Side-chain changes in a nanobody against an NTF2 domain-containing protein

The target was a eukaryotic NTF2 domain-containing protein.

Target sequence: MEEQVEMVGRAFVDHYYHLFDNDRAALSSLYQPTSILTFEGQKIVGVDDISSKLHQLPFDQSKHLISTIDSQPSSSSGGIMVFVSGSLQLPGEEHQLRFSQMFHLIPTPQGSFFVQNDIFRFNYG

Starting nanobody, numbered sequentially along the chain: QVQLVESGGGLVQAGGSLRLSCAASGRIDSLDSMGWFRQAPGKEREFVAVVLGASGSTDYAHSVKGRFTISRDNAKNTVYLQMNSLKPEDTAVYYCAVVLFSRREGLPLYWGQGTQVTVSS

Here is the predicted structure of the unmutated complex.
Amino acid sequence: MEEQVEMVGRAFVDHYYHLFDNDRAALSSLYQPTSILTFEGQKIVGVDDISSKLHQLPFDQSKHLISTIDSQPSSSSGGIMVFVSGSLQLPGEEHQLRFSQMFHLIPTPQGSFFVQNDIFRFNYG
Amino acid sequence: QVQLVESGGGLVQAGGSLRLSCAASGRIDSLDSMGWFRQAPGKEREFVAVVLGASGSTDYAHSVKGRFTISRDNAKNTVYLQMNSLKPEDTAVYYCAVVLFSRREGLPLYWGQGTQVTVSS
């Protein structure tokens, strides 16, 4: 197991939620045409449809508060599974929404990563 | 591109301290994440510590927790590793690493050339 997985997984989570909370339009750059987002059971494929879905979410001025991050290598070809738990804080809402999110990151030939799979769930209890 | 220059390595007796520095230059940003890895002779490179750009959060390998402290000076684009209570098993080449915050290329990872730390008994 390469220790790079630990750093890359944490850095990805740091970058992803920073973009989500401050520049949601920029999230499209992390996905590719093969990417799949499952949001609360709805499957969405490809950069344009994923970007459109993320923009439609009623999370304006949201703040993701990250509780845990777990990272694992997904294969010998350098993929990384990242599992996140945390809370979503919305303006005007007294209660935070608990969530879990899983990402599968795939390395590019240029030494970077993109999101191949993305699964998001609120945790209702 | 990014250039990473490590310094501060050397020979130290067990129980001693060293402070490593890594200056980053080129396309670098306060949102980038910076960290340290090490590779002892005959072993695989292993994670030591990270400081995340956006959140400022830090994390450490279990073997160094409580003895090593990572910190960052964003004005100088420099990351530090304060190593206290050094042990012979801390002997390794220490590498600086950066994961760039990129809007177009995902998460590029860059490495420094390394600095030797030798802890004698």

All structures and outcomes below were computed predictions, and none was measured in a laboratory.

The first design made the change p.Pro108Thr in the binder's CDR3, where proline only grazed target Gly111 and Ser112. It was expected to be a stronger binder than the start and became the running best. Threonine formed a hydrogen bond to target Ser112, which probably outweighed the backbone hydrogen bonds lost nearby.

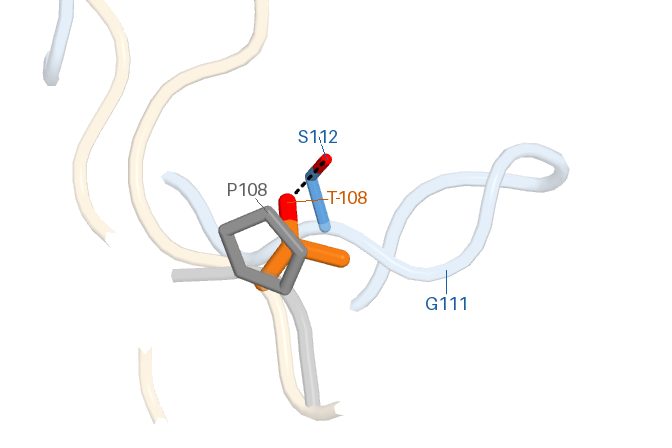
The change p.Pro108Thr beside target Gly111 and Ser112, with the old side chain gray, the new one orange and target residues blue. Here and below, any dashes link polar atoms that lie close in one sampled model; the discussion ignores those that don't recur across predictions.

Next, p.Arg103Phe and p.Thr108Gln replaced CDR3 residues that held a salt bridge to target Asp23 and the hydrogen bond to Ser112, respectively. The prediction was a weaker binder than the running best. Phenylalanine merely brushed target Ser29, and glutamine rested against Ser112 without bonding. Either lost polar interaction could have been responsible.

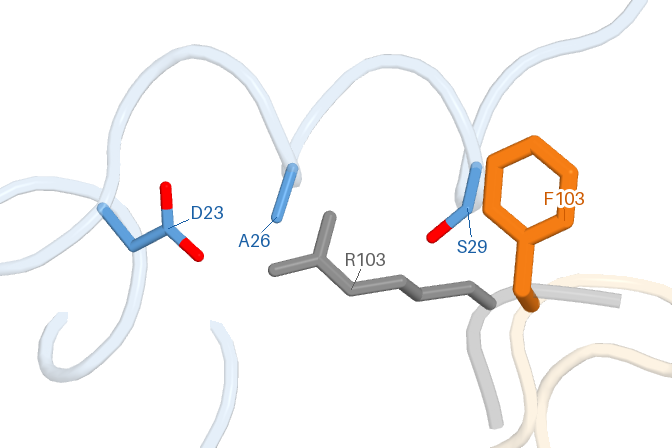
The change p.Arg103Phe with target Asp23, Ala26 and Ser29.

In CDR3, p.Leu107Trp replaced a leucine that lay against target Phe12 and Phe113 and paired with the Phe113 backbone. This design was expected to bind more weakly. Tryptophan also reached target Leu30, but its backbone bonded to Ser112 instead, and binder Thr108 lost its hydrogen bond. The bulky ring may have shifted the loop.

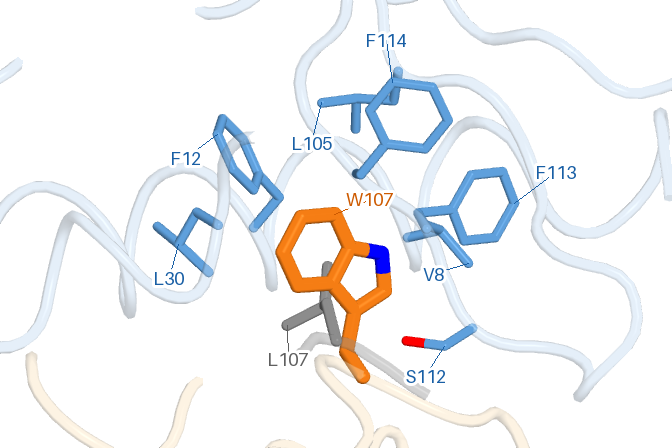
The change p.Leu107Trp among target Phe12, Leu30, Ser112 and Phe113.

The same leucine was changed by p.Leu107Ile, together with p.Asp29Ser at a CDR1 position lacking steady target contact. A stronger binder was predicted, and both changes entered the running best. Isoleucine kept leucine's contacts and added target Leu30, while binder Ser29 stayed unengaged. The differently branched side chain plausibly fitted this hydrophobic patch better, although neither change was tried alone.

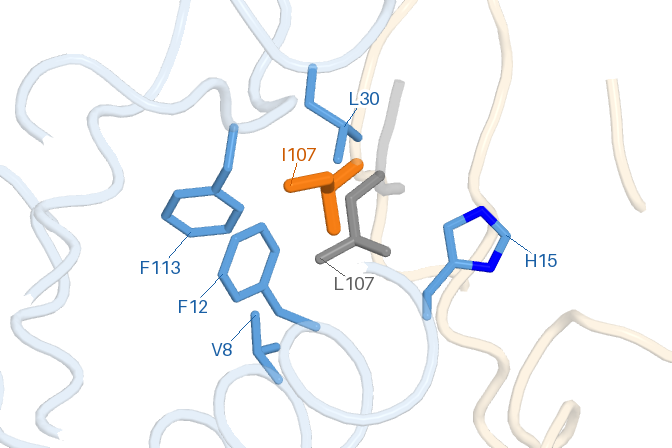
The change p.Leu107Ile among target Phe12, Leu30 and Phe113.

With p.Gly106Pro, the next design altered a CDR3 glycine that skimmed target Ser29 and Phe113. It was expected to be a stronger binder and became the running best. Proline settled against target Leu30 and Phe114, and binder Ile107 now reached target Leu105. Added nonpolar contact and a stiffer loop probably repaid the loss of a backbone hydrogen bond from binder Glu105.

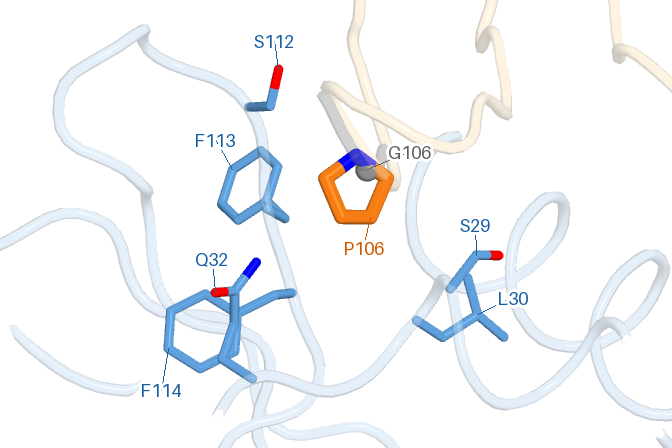
The change p.Gly106Pro near target Ser29, Leu30, Phe113 and Phe114.

In CDR2, p.Ala54Phe replaced an alanine that touched target His18 and bonded through its backbone to Asp14. Predicted binding weakened. The ring spread over target Asp14, His15 and His18, but binder Leu31 lost both histidines, suggesting that the new contacts displaced useful old ones.

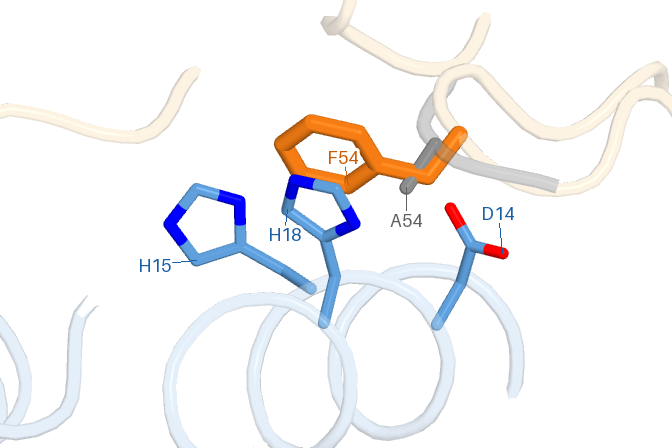
The change p.Ala54Phe with target Asp14, His15 and His18.

Two CDR3 changes came together in p.Val99Lys and p.Ile107Leu. Valine had contacted target Met7, Val8 and Ala11, and isoleucine target Phe12, Leu30, Leu105 and Phe113. The result was expected to be a much weaker binder. Lysine retained only Ala11, while leucine met Val8 and Phe113 without the backbone pairing. A charge against a nonpolar helix face was the likelier cause, since leucine had been tolerated earlier, but the effects were not separated.

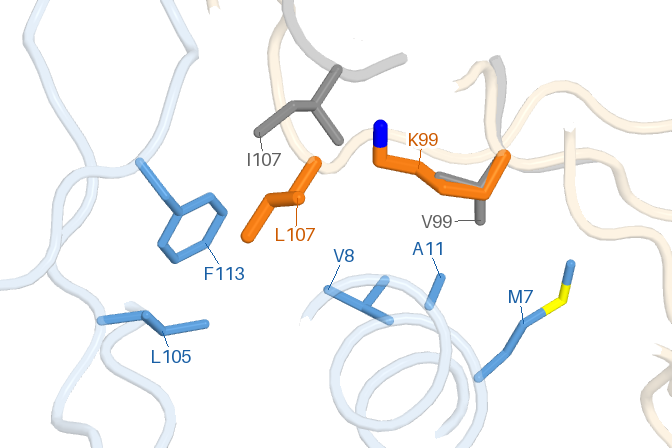
The changes p.Val99Lys and p.Ile107Leu near target Met7, Val8, Ala11 and Phe113, with the old binder overlaid on the new pose.

The change p.Phe101Ile removed a CDR3 ring that sat against target Ala11, Phe12 and His15. A far weaker binder was predicted. Isoleucine reached only His15, and binder Ile107 lost target Leu30. Hydrophobicity alone apparently could not replace the reach and flat face of phenylalanine.

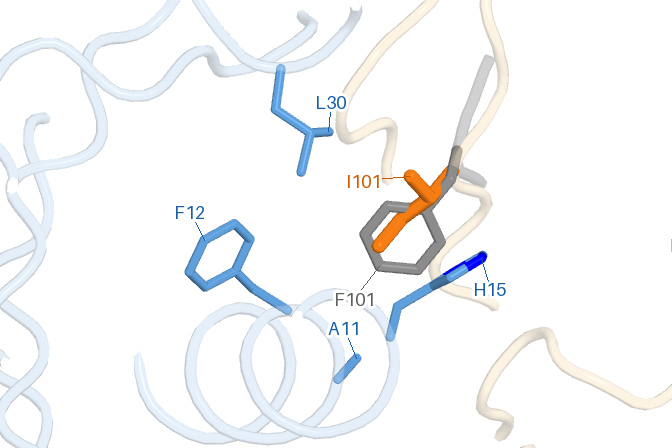
The change p.Phe101Ile with target Ala11, Phe12, His15 and Leu30.

Another design carried p.Ile107Tyr, at the isoleucine nestled among target Phe12, Leu30, Leu105 and Phe113. It was expected to bind much more weakly. Tyrosine hydrogen-bonded to target His15 but gave up Leu105, and binder Phe101 lost target Phe12. As with tryptophan, a large ring seemed to disturb its neighbors.

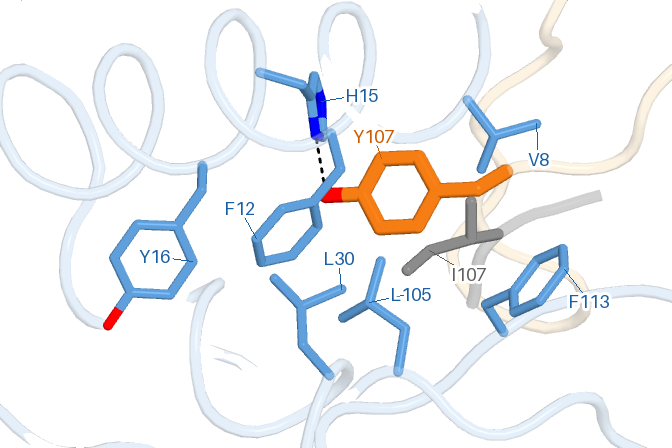
The change p.Ile107Tyr among target Phe12, His15, Leu30, Leu105 and Phe113.

Back in CDR2, p.Leu52Pro replaced a leucine lying along target Arg10 and Asp14. The expectation was a weaker binder. Proline kept only Asp14, probably because its compact ring could not span that turn of the target helix.

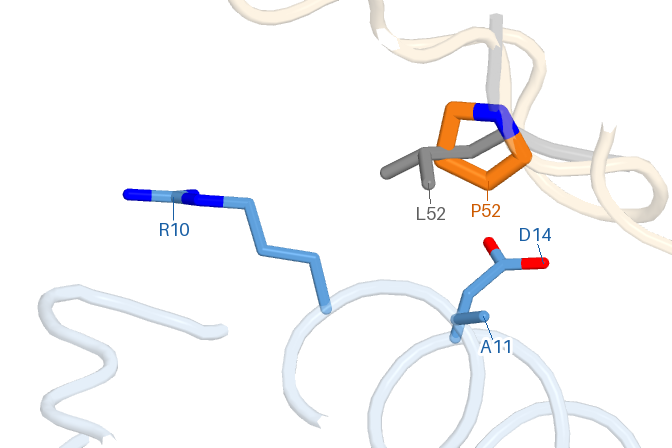
The change p.Leu52Pro beside target Arg10, Ala11 and Asp14.

The pair p.Gly53Trp and p.Ile107Asn altered a CDR2 glycine whose backbone bonded to target Asp14, and the isoleucine in the hydrophobic patch. Predicted binding fell sharply. Tryptophan touched target His18 but lost the Asp14 bond, while asparagine bonded to target His15 and lost Leu30 and Leu105. Either the missing backbone bond or a polar group in nonpolar surroundings could have contributed.

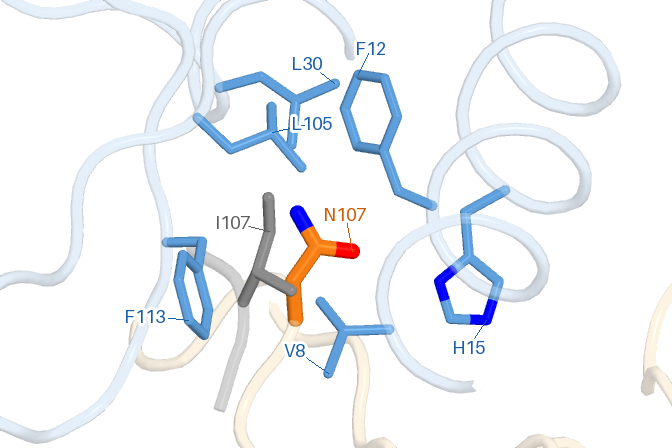
The change p.Ile107Asn among target Phe12, His15, Leu30, Leu105 and Phe113.

The change p.Asp59Ser replaced a CDR2 aspartate that formed a salt bridge with target Arg10. This design was expected to bind about as well as the running best, which stayed in place. Serine still touched Arg10, and binder Leu52 gained target Ala11, so the charge pair appeared dispensable.

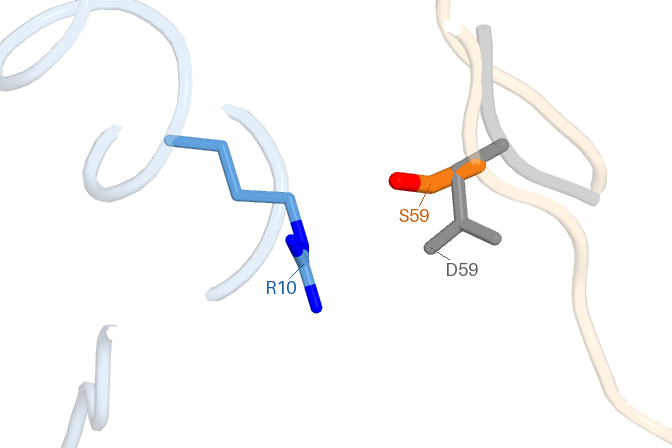
The change p.Asp59Ser beside target Arg10.

Nearby, p.Ser55Thr altered a serine that hydrogen-bonded to target Asp14 through both backbone and side chain. Predicted binding was essentially unchanged, and serine was retained. Threonine made the same bonds, presumably because it also offered a hydroxyl.

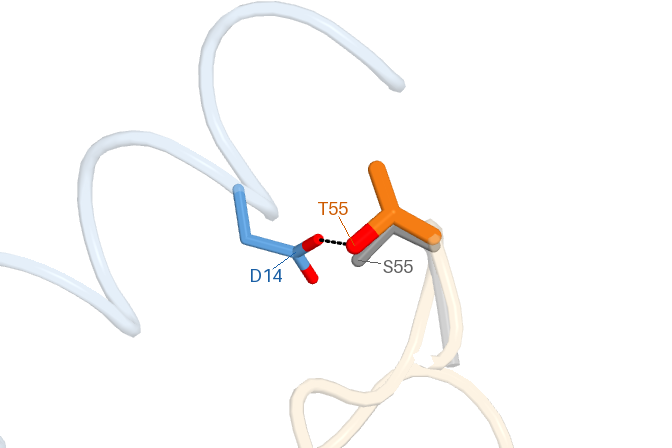
The change p.Ser55Thr beside target Asp14.

Adjacent CDR3 charges were swapped by p.Arg104Glu and p.Glu105Arg. The original arginine had no steady partner, and the glutamate leaned on target Ser112. Neither a stronger nor a weaker binder was expected, and the swap was not kept. Binder Glu104 remained free, while Arg105 bonded to the backbone of target Gln110, perhaps offsetting the hydrogen bond that binder Thr108 lost.

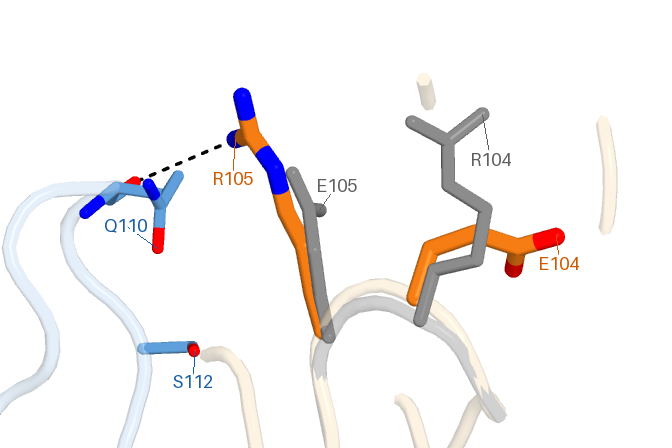
The changes p.Arg104Glu and p.Glu105Arg near target Gln110 and Ser112.

In p.Ser102Leu, the replaced CDR3 serine had no lasting contact with the target. The design was expected to be a much weaker binder. Leucine made no steady contact either, but among several shifts elsewhere, binder Pro106 lost target Leu30 and binder Leu31 lost target His15. Direct contacts did not explain the drop, though the loop's shape may have changed.

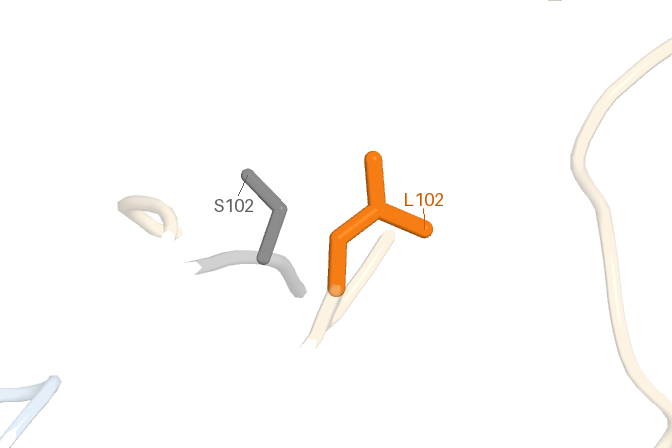
The change p.Ser102Leu, with no target residue near enough to draw.

The changes p.Phe101His and p.Leu109Ile replaced the CDR3 ring on target Ala11, Phe12 and His15 and a leucine on target Gln4 and Val8. A weaker binder was predicted. Isoleucine preserved leucine's contacts, whereas histidine held only His15. The smaller, more polar ring was the likelier cause, although it was not tried alone.

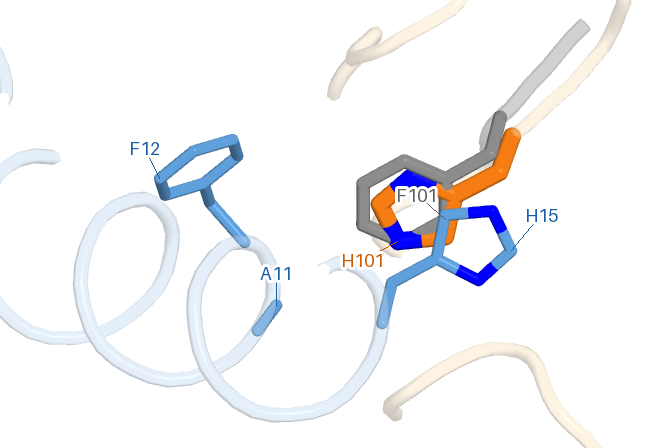
The change p.Phe101His with target Ala11, Phe12 and His15.

The best design overall carried p.Asp29Ser, p.Gly106Pro, p.Leu107Ile and p.Pro108Thr. It was expected to be a much stronger binder than the start, and its interface was predicted with confidence.

Final sequence: QVQLVESGGGLVQAGGSLRLSCAASGRISSLDSMGWFRQAPGKEREFVAVVLGASGSTDYAHSVKGRFTISRDNAKNTVYLQMNSLKPEDTAVYYCAVVLFSRREPITLYWGQGTQVTVSS

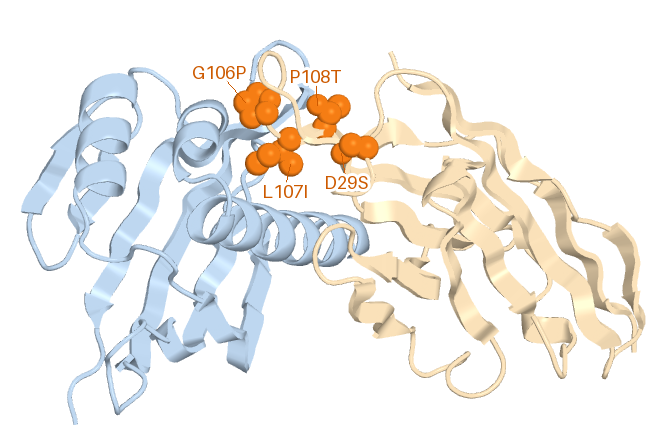
The final complex, with the target pale blue, the binder pale orange and side chains differing from the start as orange spheres.

Against this target, the predictions favored a closely fitted, nonpolar CDR3: proline at binder position 106 against target Leu30 and Phe114, isoleucine at 107 in the patch around target Phe12 and Phe113, phenylalanine at 101 and probably valine at 99 on the first helix. Around this core they favored threonine at 108 bonding to target Ser112, leucine at 52, a small residue at 54, and hydrogen bonds from binder positions 53 to 55 to target Asp14. Binder framework residues Phe37, Phe47 and Trp111 covered the start of that helix but were never varied.

Binder positions 55, 59, 104 and 105 tolerated the changes tried. The predictions disfavored aromatic residues at 107, leucine at 102 and bulk that displaced existing contacts, and, on the less certain evidence of paired changes, a charge at 99 or a polar residue at 107.